Designing a nanobody against a retroviral aspartyl protease from Chloroflexota

The target protease sequence, possibly one domain of a larger protein: MGTFTVSLTVGNLETGATETVNALVDTGATYSMIPASVLERIGITPTRSRRLRIASGERVERQTALAFFETEGYEGEARVVFGPEGLYLLGATALEDMLLVVDPVSKRLVPEESLLT

The starting nanobody (VHH): QVQLQESGGGLVQAGGSLRLSCAASGSSEPFALMGWYRQAPGKQRELVAVIYNGWINYADSVKGRFTISRDNAKNTVYLQMDSLRPEDTAVYYCNAADDLLVLPEYWGQGTQVTVSS

The predicted pose of the binder on its target:
């Protein structure tokens, strides 16, 4: 499980409002997680609850919305979970939509095409 | 039955140090997320520090003065508080979660820290 941080811009797809955060890249997390206060500050409101599997194997419901994501000039849209204060995660679905993958050796995000050599 | 028990609070002079401990019981696995929050009288609970799979985040007001750490063998998280100031006076709460997506989170009962000038 590669762990490192990147500068991540999160945005409201309707208004274009954004905020840039330092996020932990966690390919083990299906969805990105951003503090509810940040999402609310840029006007993102919950649009869909999702049942998510926890480590115990049980499922819980969490509030989610679609958001804009950008890092290192790569953009995408993905579902984000409204999370606790202090924790910023960039998860697998956002990376896939941005066409980015983790290089575990260098601990960096690289474009998906760099794996076709 | 997960239970979190804080200890190490007390009265200390400004400039002094305290080390808080939070022991978790009732879980066979280390928590993915552990952290410390605090609440001063009449204020909302605020983040102090969080640790997730080795990644650490601090509130700006405590960076450079506080250090979070954990001992997975003892299922315990610590908060070393140095260079204490009167504005650090609060009840300090331990927080833990099995997974980033787990709700409800587990909380301790709190330990009082009072910093006198």
């Amino acid at each position: 499980m590669g762990t490192f941080t990147v500068s991540l811009t999160v945005g409201n797809l309707e208004t274009g409002a954004t905020e840039t955060v330092n996020a932990l890249v966690d390919t083990g997390a299906t969805y990105s997680m951003i503090p509810a206060s940040v999402l609310e500050r840029i006007g993102i409101t919950p649009t869909r609850s999702r049942r998510l599997r926890i480590a115990s194997g049980e499922r819980v419901e969490r509030q989610t919305a679609l958001a804009f994501f950008e890092t290192e000039g790569y953009e995408g849209e993905a579902r984000v979970v409204f999370g606790p204060e202090g924790l910023y995660l960039l998860g697998a679905t956002a990376l896939e939509d941005m066409l980015l993958v983790v290089d575990p050796v260098s601990k960096r995000l690289v474009p998906e095409e760099s794996l076709l050599t | 039955q997960v239970q979190l028990q804080e200890s190490g609070g007390g009265l200390v002079q400004a400039g002094g140090s305290l080390r808080l401990s939070c022991a978790a019981s009732g879980s066979s696995e280390p928590f993915a997320l552990m952290g410390w929050y605090r609440q001063a009288p009449g204020k909302q609970r605020e983040l102090v520090a969080v640790i997730y799979n080795g990644w650490i985040n601090y509130a700006d007001s405590v960076k450079g003065r506080f250090t979070i750490s954990r001992d997975n063998a003892k299922n315990t998280v610590y908060l070393q508080m140095d260079s204490l100031r009167p504005e650090d006076t609060a009840v300090y709460y331990c927080n833990a979660a099995d997974d980033l997506l787990v709700l409800p989170e587990y909380w301790g009962q709190g330990t009082q820290v009072t910093v006198s000038s």

The site combines strand residues of the target, including L24, M33, L52, I54, R62 and L89, with loop residues such as D26, A55 and the stretch from P84 to L87. At the start, the binder's CDR2 sets Y52 and W55 against target L24 and L87. Its CDR3, from D99 to L103, lies along target M33, I54 and R62, and framework Y37 and L47 meet target E85. Numbering runs sequentially along each chain and follows no antibody scheme.

Nothing here is measured in a laboratory: every structure and every outcome is a computed prediction. Each step mutates the binder and compares the result with the incumbent, the best design so far.

1. True or false: W55->Y/L103->P would outperform the starting design. True, it is predicted to bind better, and it becomes the incumbent. Y55 keeps the tryptophan's packing on target T5, L24 and L87 and adds a hydrogen bond to the backbone of target G86. P103 only grazes target R62, where the leucine packed. Binder L101 picks up target I54, while binder Y52 loses its hydrogen bond to target D26. An aromatic ring with a hydroxyl plausibly suits this mix of greasy side chains and exposed backbone, but the two mutations share the credit.

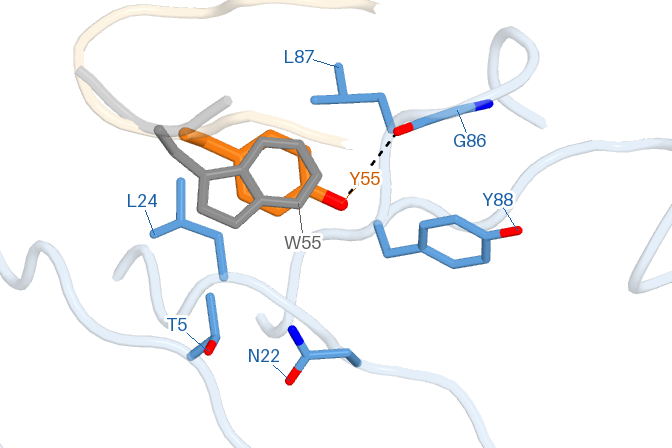
W55->Y beside target T5, L24, G86 and L87, with the old side chain gray, the new one orange and target residues blue. Dashes in these pictures mark polar contacts in a single prediction; only those that persist from model to model count as bonds in the text.

2. What is the verdict on L101->I/V102->Y? Strongly detrimental, by prediction, so the incumbent stays. L101 nestles among target M33, L52, I54 and R62, and V102 rests on target I54. The variant cannot be placed with confidence, so its contacts are unknown. Isoleucine branches nearer the backbone than leucine, and tyrosine is much bulkier than valine; either might spoil the fit.

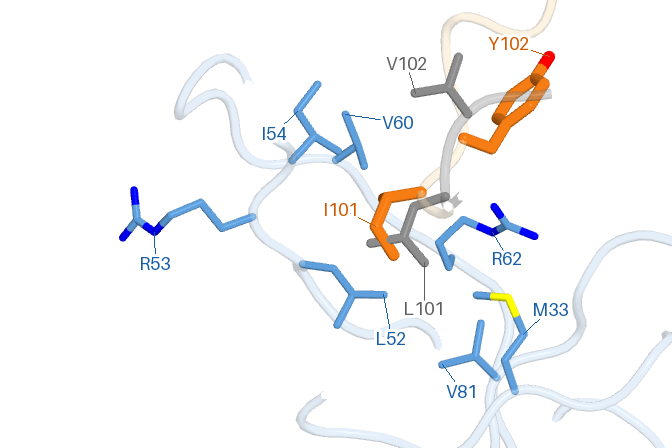
L101->I/V102->Y with target M33, L52, I54 and R62.

3. Does Y52->L/Y55->L affect how the binder holds the target? It seems to: predicted binding weakens sharply, and the pair is dropped. Both tyrosines cover target L24 and L87, and without them no dependable pose emerges. Leucine is hydrophobic too, so the loss suggests that this patch needs something more, perhaps flat rings or their hydroxyls.

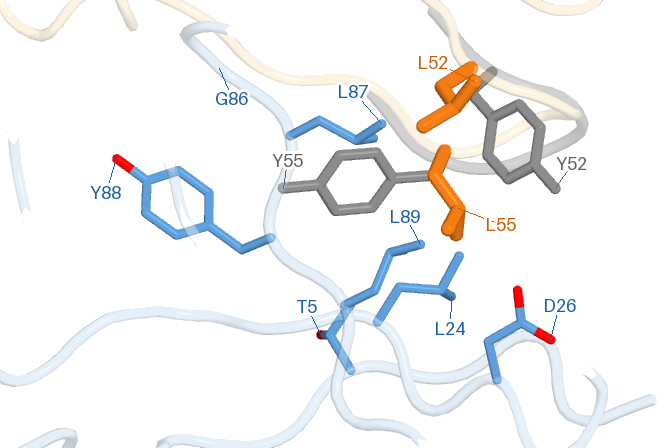
Y52->L/Y55->L laid onto the incumbent's pose, near target T5, L24, D26 and L87.

4. True or false: Y55->W/L100->P would beat the incumbent. False, the two are predicted to tie, and the incumbent remains. W55 packs on the same target residues as tyrosine but gives up the hydrogen bond to target G86. P100 keeps target L87 and adds M33, while binder Y52 reaches target L89. Both mutations may be harmless, or a gain may cancel a loss.

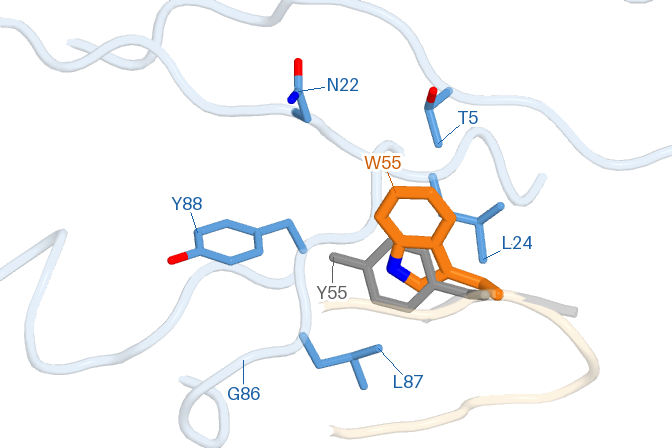
Y55->W beside target T5, L24, G86 and L87.

5. How do we judge Y52->I/L100->K/L101->I/P103->I? Detrimental in the prediction, and none of it is kept. The binding geometry becomes uncertain. The variant removes a ring from target L24 and L87, puts a charge where L100 meets target L87, and reshapes the well-packed L101. With position 103 changing too, no single culprit can be named.

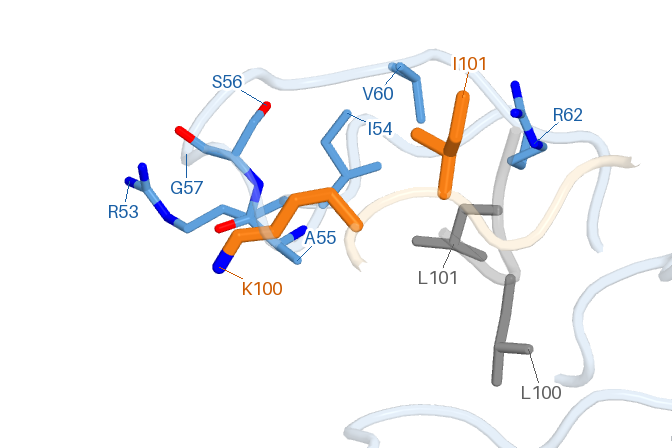
L100->K/L101->I laid onto the incumbent's pose, near target I54, A55 and R62.

6. Do Y52->L/Y55->I/N57->L/L100->I make a difference? They seem to: predicted binding falls a long way, and the incumbent holds. Both CDR2 rings go, along with the side chains at 55 and 57 that hydrogen-bond to the backbone of target G86. No reliable complex is modelled. Aliphatic side chains cannot make such bonds, which may be part of the cost.

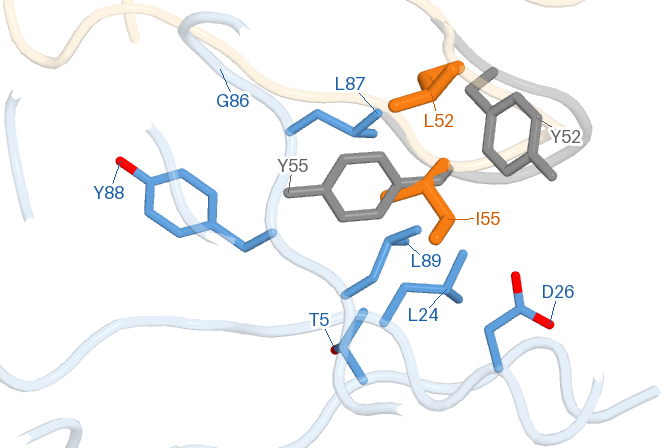
Y52->L/Y55->I laid onto the incumbent's pose, near target L24, G86 and L87.

7. True or false: Y52->F/Y55->N/D99->N would come out ahead. False, it is predicted to bind far worse and is discarded. F52 retains a ring, but N55 offers little surface for target T5, L24 and L87. N99 removes the charge from a residue that packs on target I54 and bonds to the backbone of target A55. Without a trustworthy pose, these effects cannot be separated.

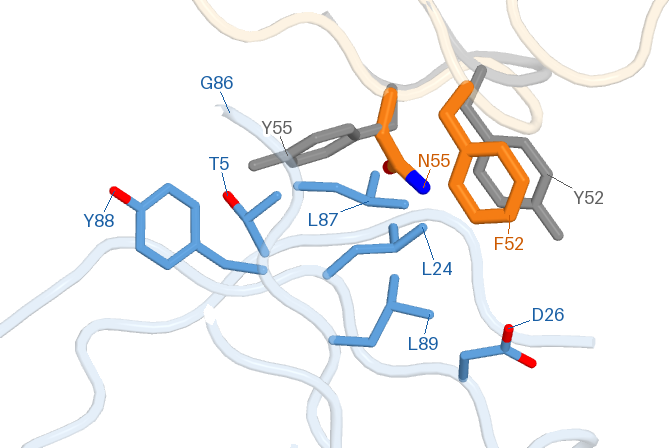
Y52->F/Y55->N laid onto the incumbent's pose, near target T5, L24, D26 and L87.

8. What is the verdict on V102->A? Neutral, as computed, so valine stays. Alanine only brushes target I54 and R62, where valine packed on I54. Binder L101 loses target M33, but binder Y52 regains its bond to target D26 and binder L100 reaches target L89. Valine's packing here appears dispensable, or is offset by those shifts.

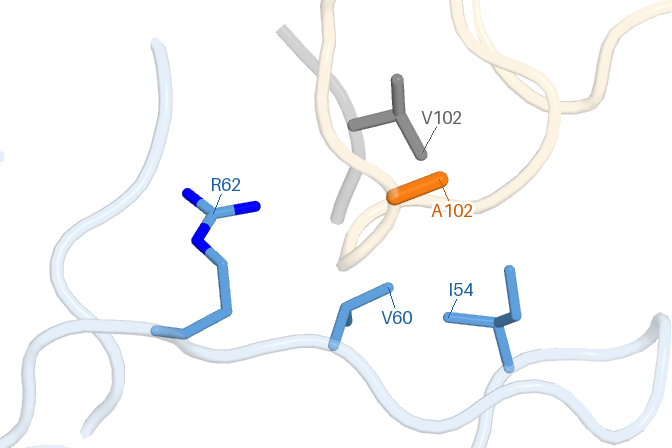
V102->A beside target I54, V60 and R62.

9. Does V50->S/Y52->T/Y55->V affect binding? It seems to: the prediction is much weaker, and the incumbent is unchanged. V50 packs on target G86, and the tyrosines cover target L24 and L87. All three shrink, and the model finds no convincing placement. Too little side chain probably remains to cover this hydrophobic surface.

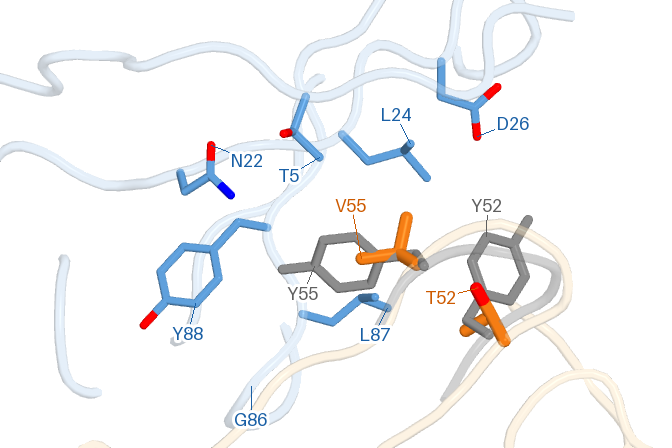
Y52->T/Y55->V laid onto the incumbent's pose, near target T5, L24, G86 and L87.

10. True or false: Y52->W/Y55->V/L100->Q/V102->F would outperform the incumbent. False, it is expected to underperform and is set aside. Larger rings arrive at 52 and 102, while 55 loses its ring and a polar glutamine replaces the leucine against target L87. The pose is too uncertain to read. Added bulk does not appear to rescue this combination, and might itself cause crowding.

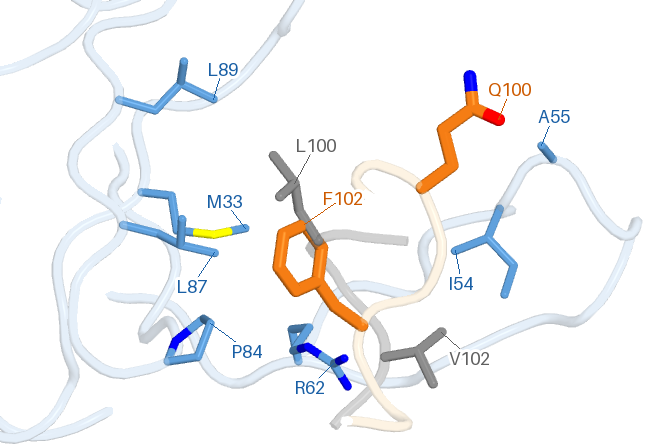
L100->Q/V102->F with target M33, I54, R62 and L87.

11. Where does Y52->F/N57->D/D99->E leave us? Far behind in predicted binding, so we keep the incumbent. The swaps look conservative, yet the variant has no well-defined pose. F52 lacks the hydroxyl, D57 cannot donate a side-chain hydrogen bond as asparagine may to target G86, and E99 lengthens the side chain beside target I54 and A55. Exact polar geometry may matter at one or more of these positions.

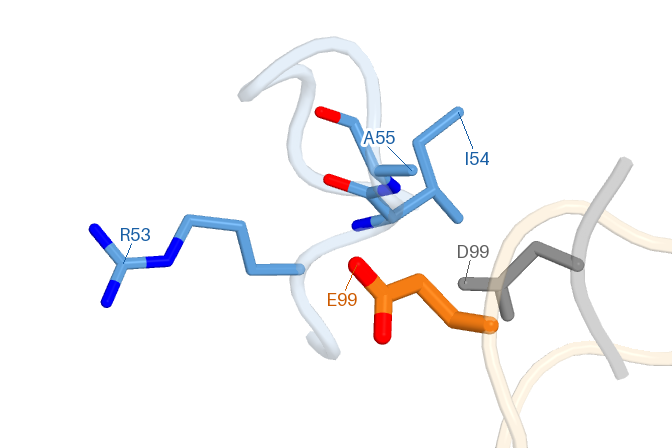
D99->E beside target R53, I54 and A55.

12. Does L100->V change how the binder binds? It seems to: predicted binding improves, and this is the new incumbent. Leucine packed on target L87 alone, whereas valine meets both M33 and L87, and binder Y52 gains target L89. The gain belongs to this one mutation, perhaps because a compact side chain lets the surfaces settle closer. P100 made the same contacts in the tie at step 4, however, so contacts alone do not explain it.

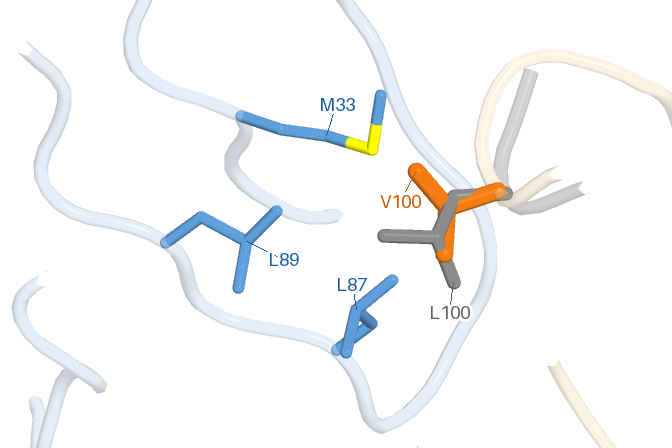
L100->V among target M33, L87 and L89.

13. True or false: S28->K would improve on the incumbent. False, the prediction is a tie, and serine stays. Neither side chain at this CDR1 position makes lasting contact with the target, so the new charge presumably has no partner.

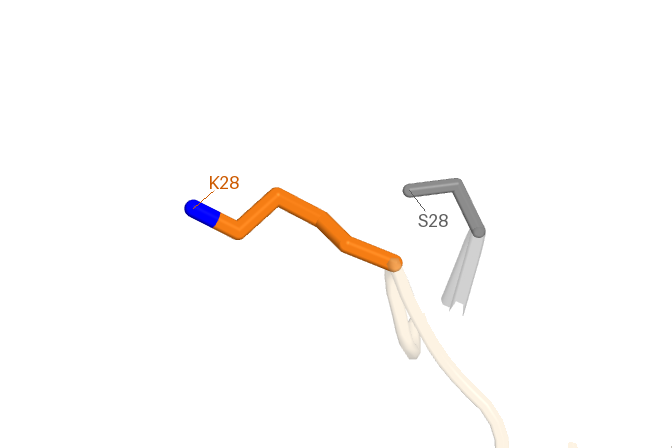
S28->K, with no target residue close enough to be drawn.

14. What is the verdict on E29->T/F31->M/A97->Y? Beneficial, by prediction, and all three carry forward. A97 in CDR3 had no stable contact, but Y97 packs on target P84, which binder L33 now meets as well. Aromatic rings pack well against proline, making this a plausible source of the gain. CDR1 positions 29 and 31 stay off the target, though an indirect contribution remains possible.

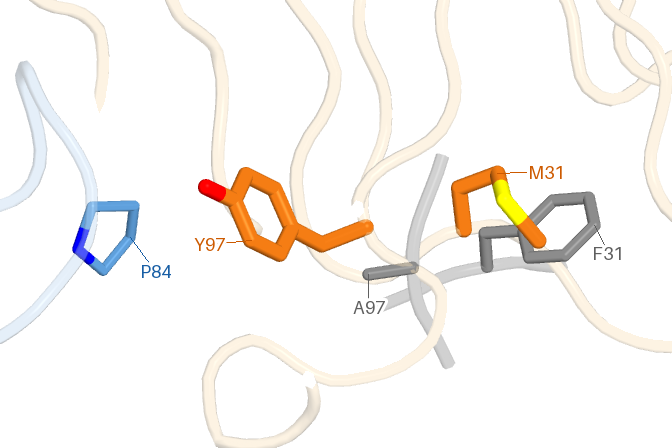
F31->M/A97->Y with target P84.

15. Does N57->R/P103->D affect binding? It seems to: predicted binding weakens, and both are dropped. R57 packs on target G86 and Y88 but loses asparagine's hydrogen bond to the G86 backbone. D103 gives up proline's light touch on target R62 and forms no steady salt bridge to it. The lost hydrogen bond is a reasonable suspect, though either mutation could be responsible.

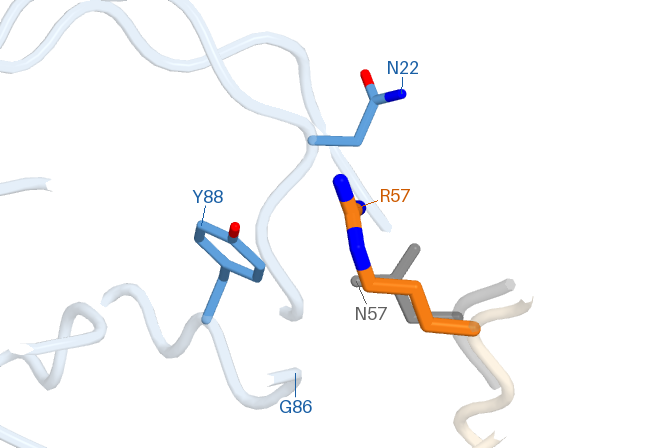
N57->R beside target N22, G86 and Y88.

16. True or false: G54->D/I56->T/V102->L/P104->E would outperform the incumbent. True, it is predicted to, and it takes over. L102 keeps valine's contact with target I54 and extends to target V60. D54 loses glycine's faint contact with target T3, and positions 56 and 104 have no steady contact before or after. Leucine's reach may help, but so might the three more polar residues, and we cannot divide the credit.

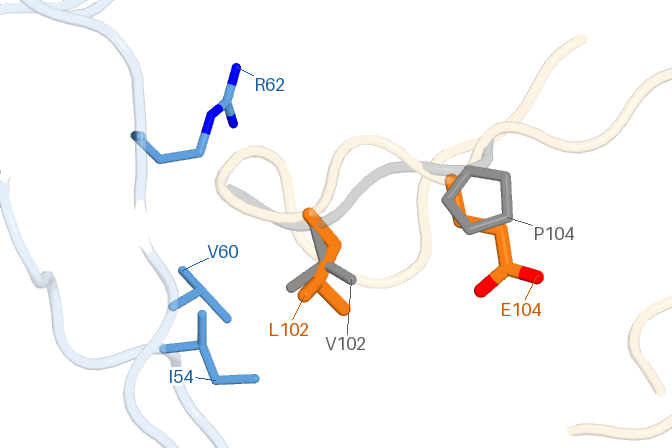
V102->L/P104->E with target I54, V60 and R62.

17. How does D54->T fare? It is neutral in the prediction, so D54 remains. Neither residue holds on to the target, which suggests that the negative charge at this CDR2 position is not essential.

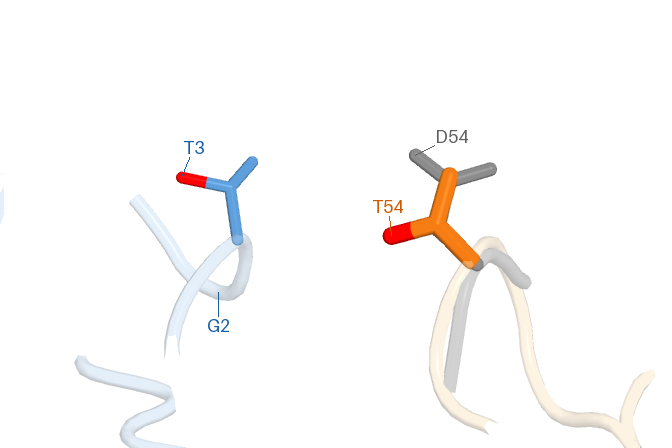
D54->T near target G2 and T3.

18. Does N53->K/D98->L make a difference? It seems to: predicted binding improves, and the variant becomes the incumbent. N53 had no steady contact, whereas K53 forms a salt bridge with target D26. Position 98 stays off the target, and binder L102 loses target V60. A long, positive side chain reaching an aspartate is the likeliest explanation, although L98 is not tested separately.

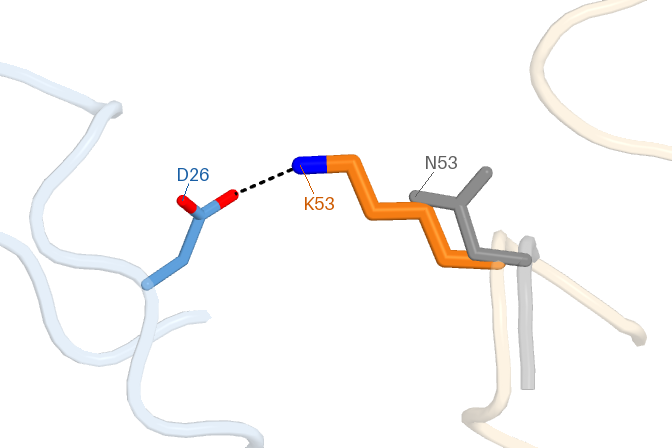
N53->K beside target D26.

19. True or false: N57->L would beat the incumbent. False, it is predicted to bind less well, so asparagine stays. Leucine packs on target Y88 but cannot make the hydrogen bond to the G86 backbone. Binder Y55 also loses a bond it now makes to the backbone of target N22. As with arginine in step 15, contact with Y88 apparently does not repay the lost polar anchor.

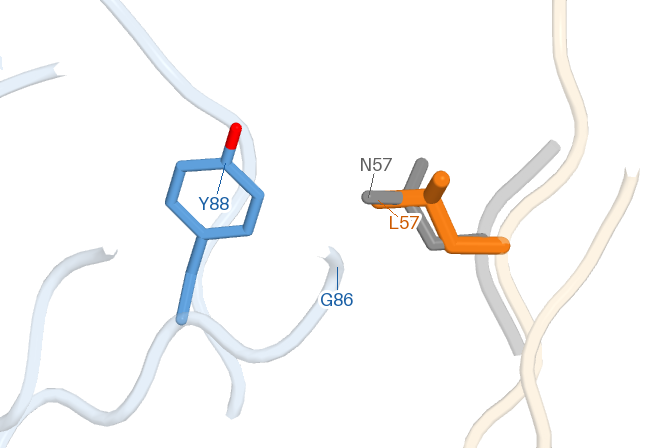
N57->L beside target G86 and Y88.

The best design is the one from step 18, carrying the mutations of steps 1, 12, 14, 16 and 18. Its modelled interface is confident, and it is predicted to bind far better than the start.

Final sequence: QVQLQESGGGLVQAGGSLRLSCAASGSSTPMALMGWYRQAPGKQRELVAVIYKDYTNYADSVKGRFTISRDNAKNTVYLQMDSLRPEDTAVYYCNAYLDVLLPEEYWGQGTQVTVSS

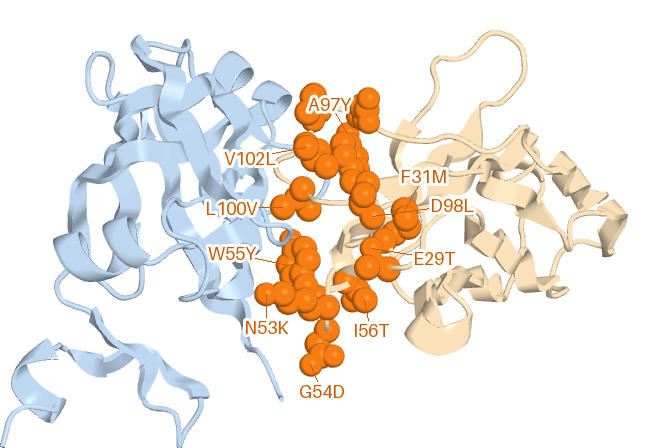
The whole final complex, with the target pale blue, the binder pale orange and side chains that differ from the start as orange spheres.

So what does this target want? In CDR2, the predictions favor aromatic rings at binder positions 52 and 55, over target L24 and L87. Tyrosine serves at both, and tryptophan appears tolerable at 55. They favor asparagine at 57 for the backbone of target G86 and, less certainly, lysine at 53 for target D26.

In CDR3, they favor a compact valine at 100 against target M33 and L87, and keeping L101 among target M33, L52 and I54. The backbones of both residues hydrogen-bond to target R62. The favored design also keeps D99 at target I54 and A55 and sets Y97 on target P84, though neither is tested alone. Position 102 looks more forgiving, with leucine in the best design.

The predictions argue against trading the CDR2 rings for aliphatic or small polar residues, and against exchanging the N57 hydrogen bond for packing. Every variant that alters Y52, D99 or L101 is predicted to bind worse, always alongside other mutations, so these are best left in place. The isolated changes of charge away from the interface, at 28 and 54, bring no predicted gain.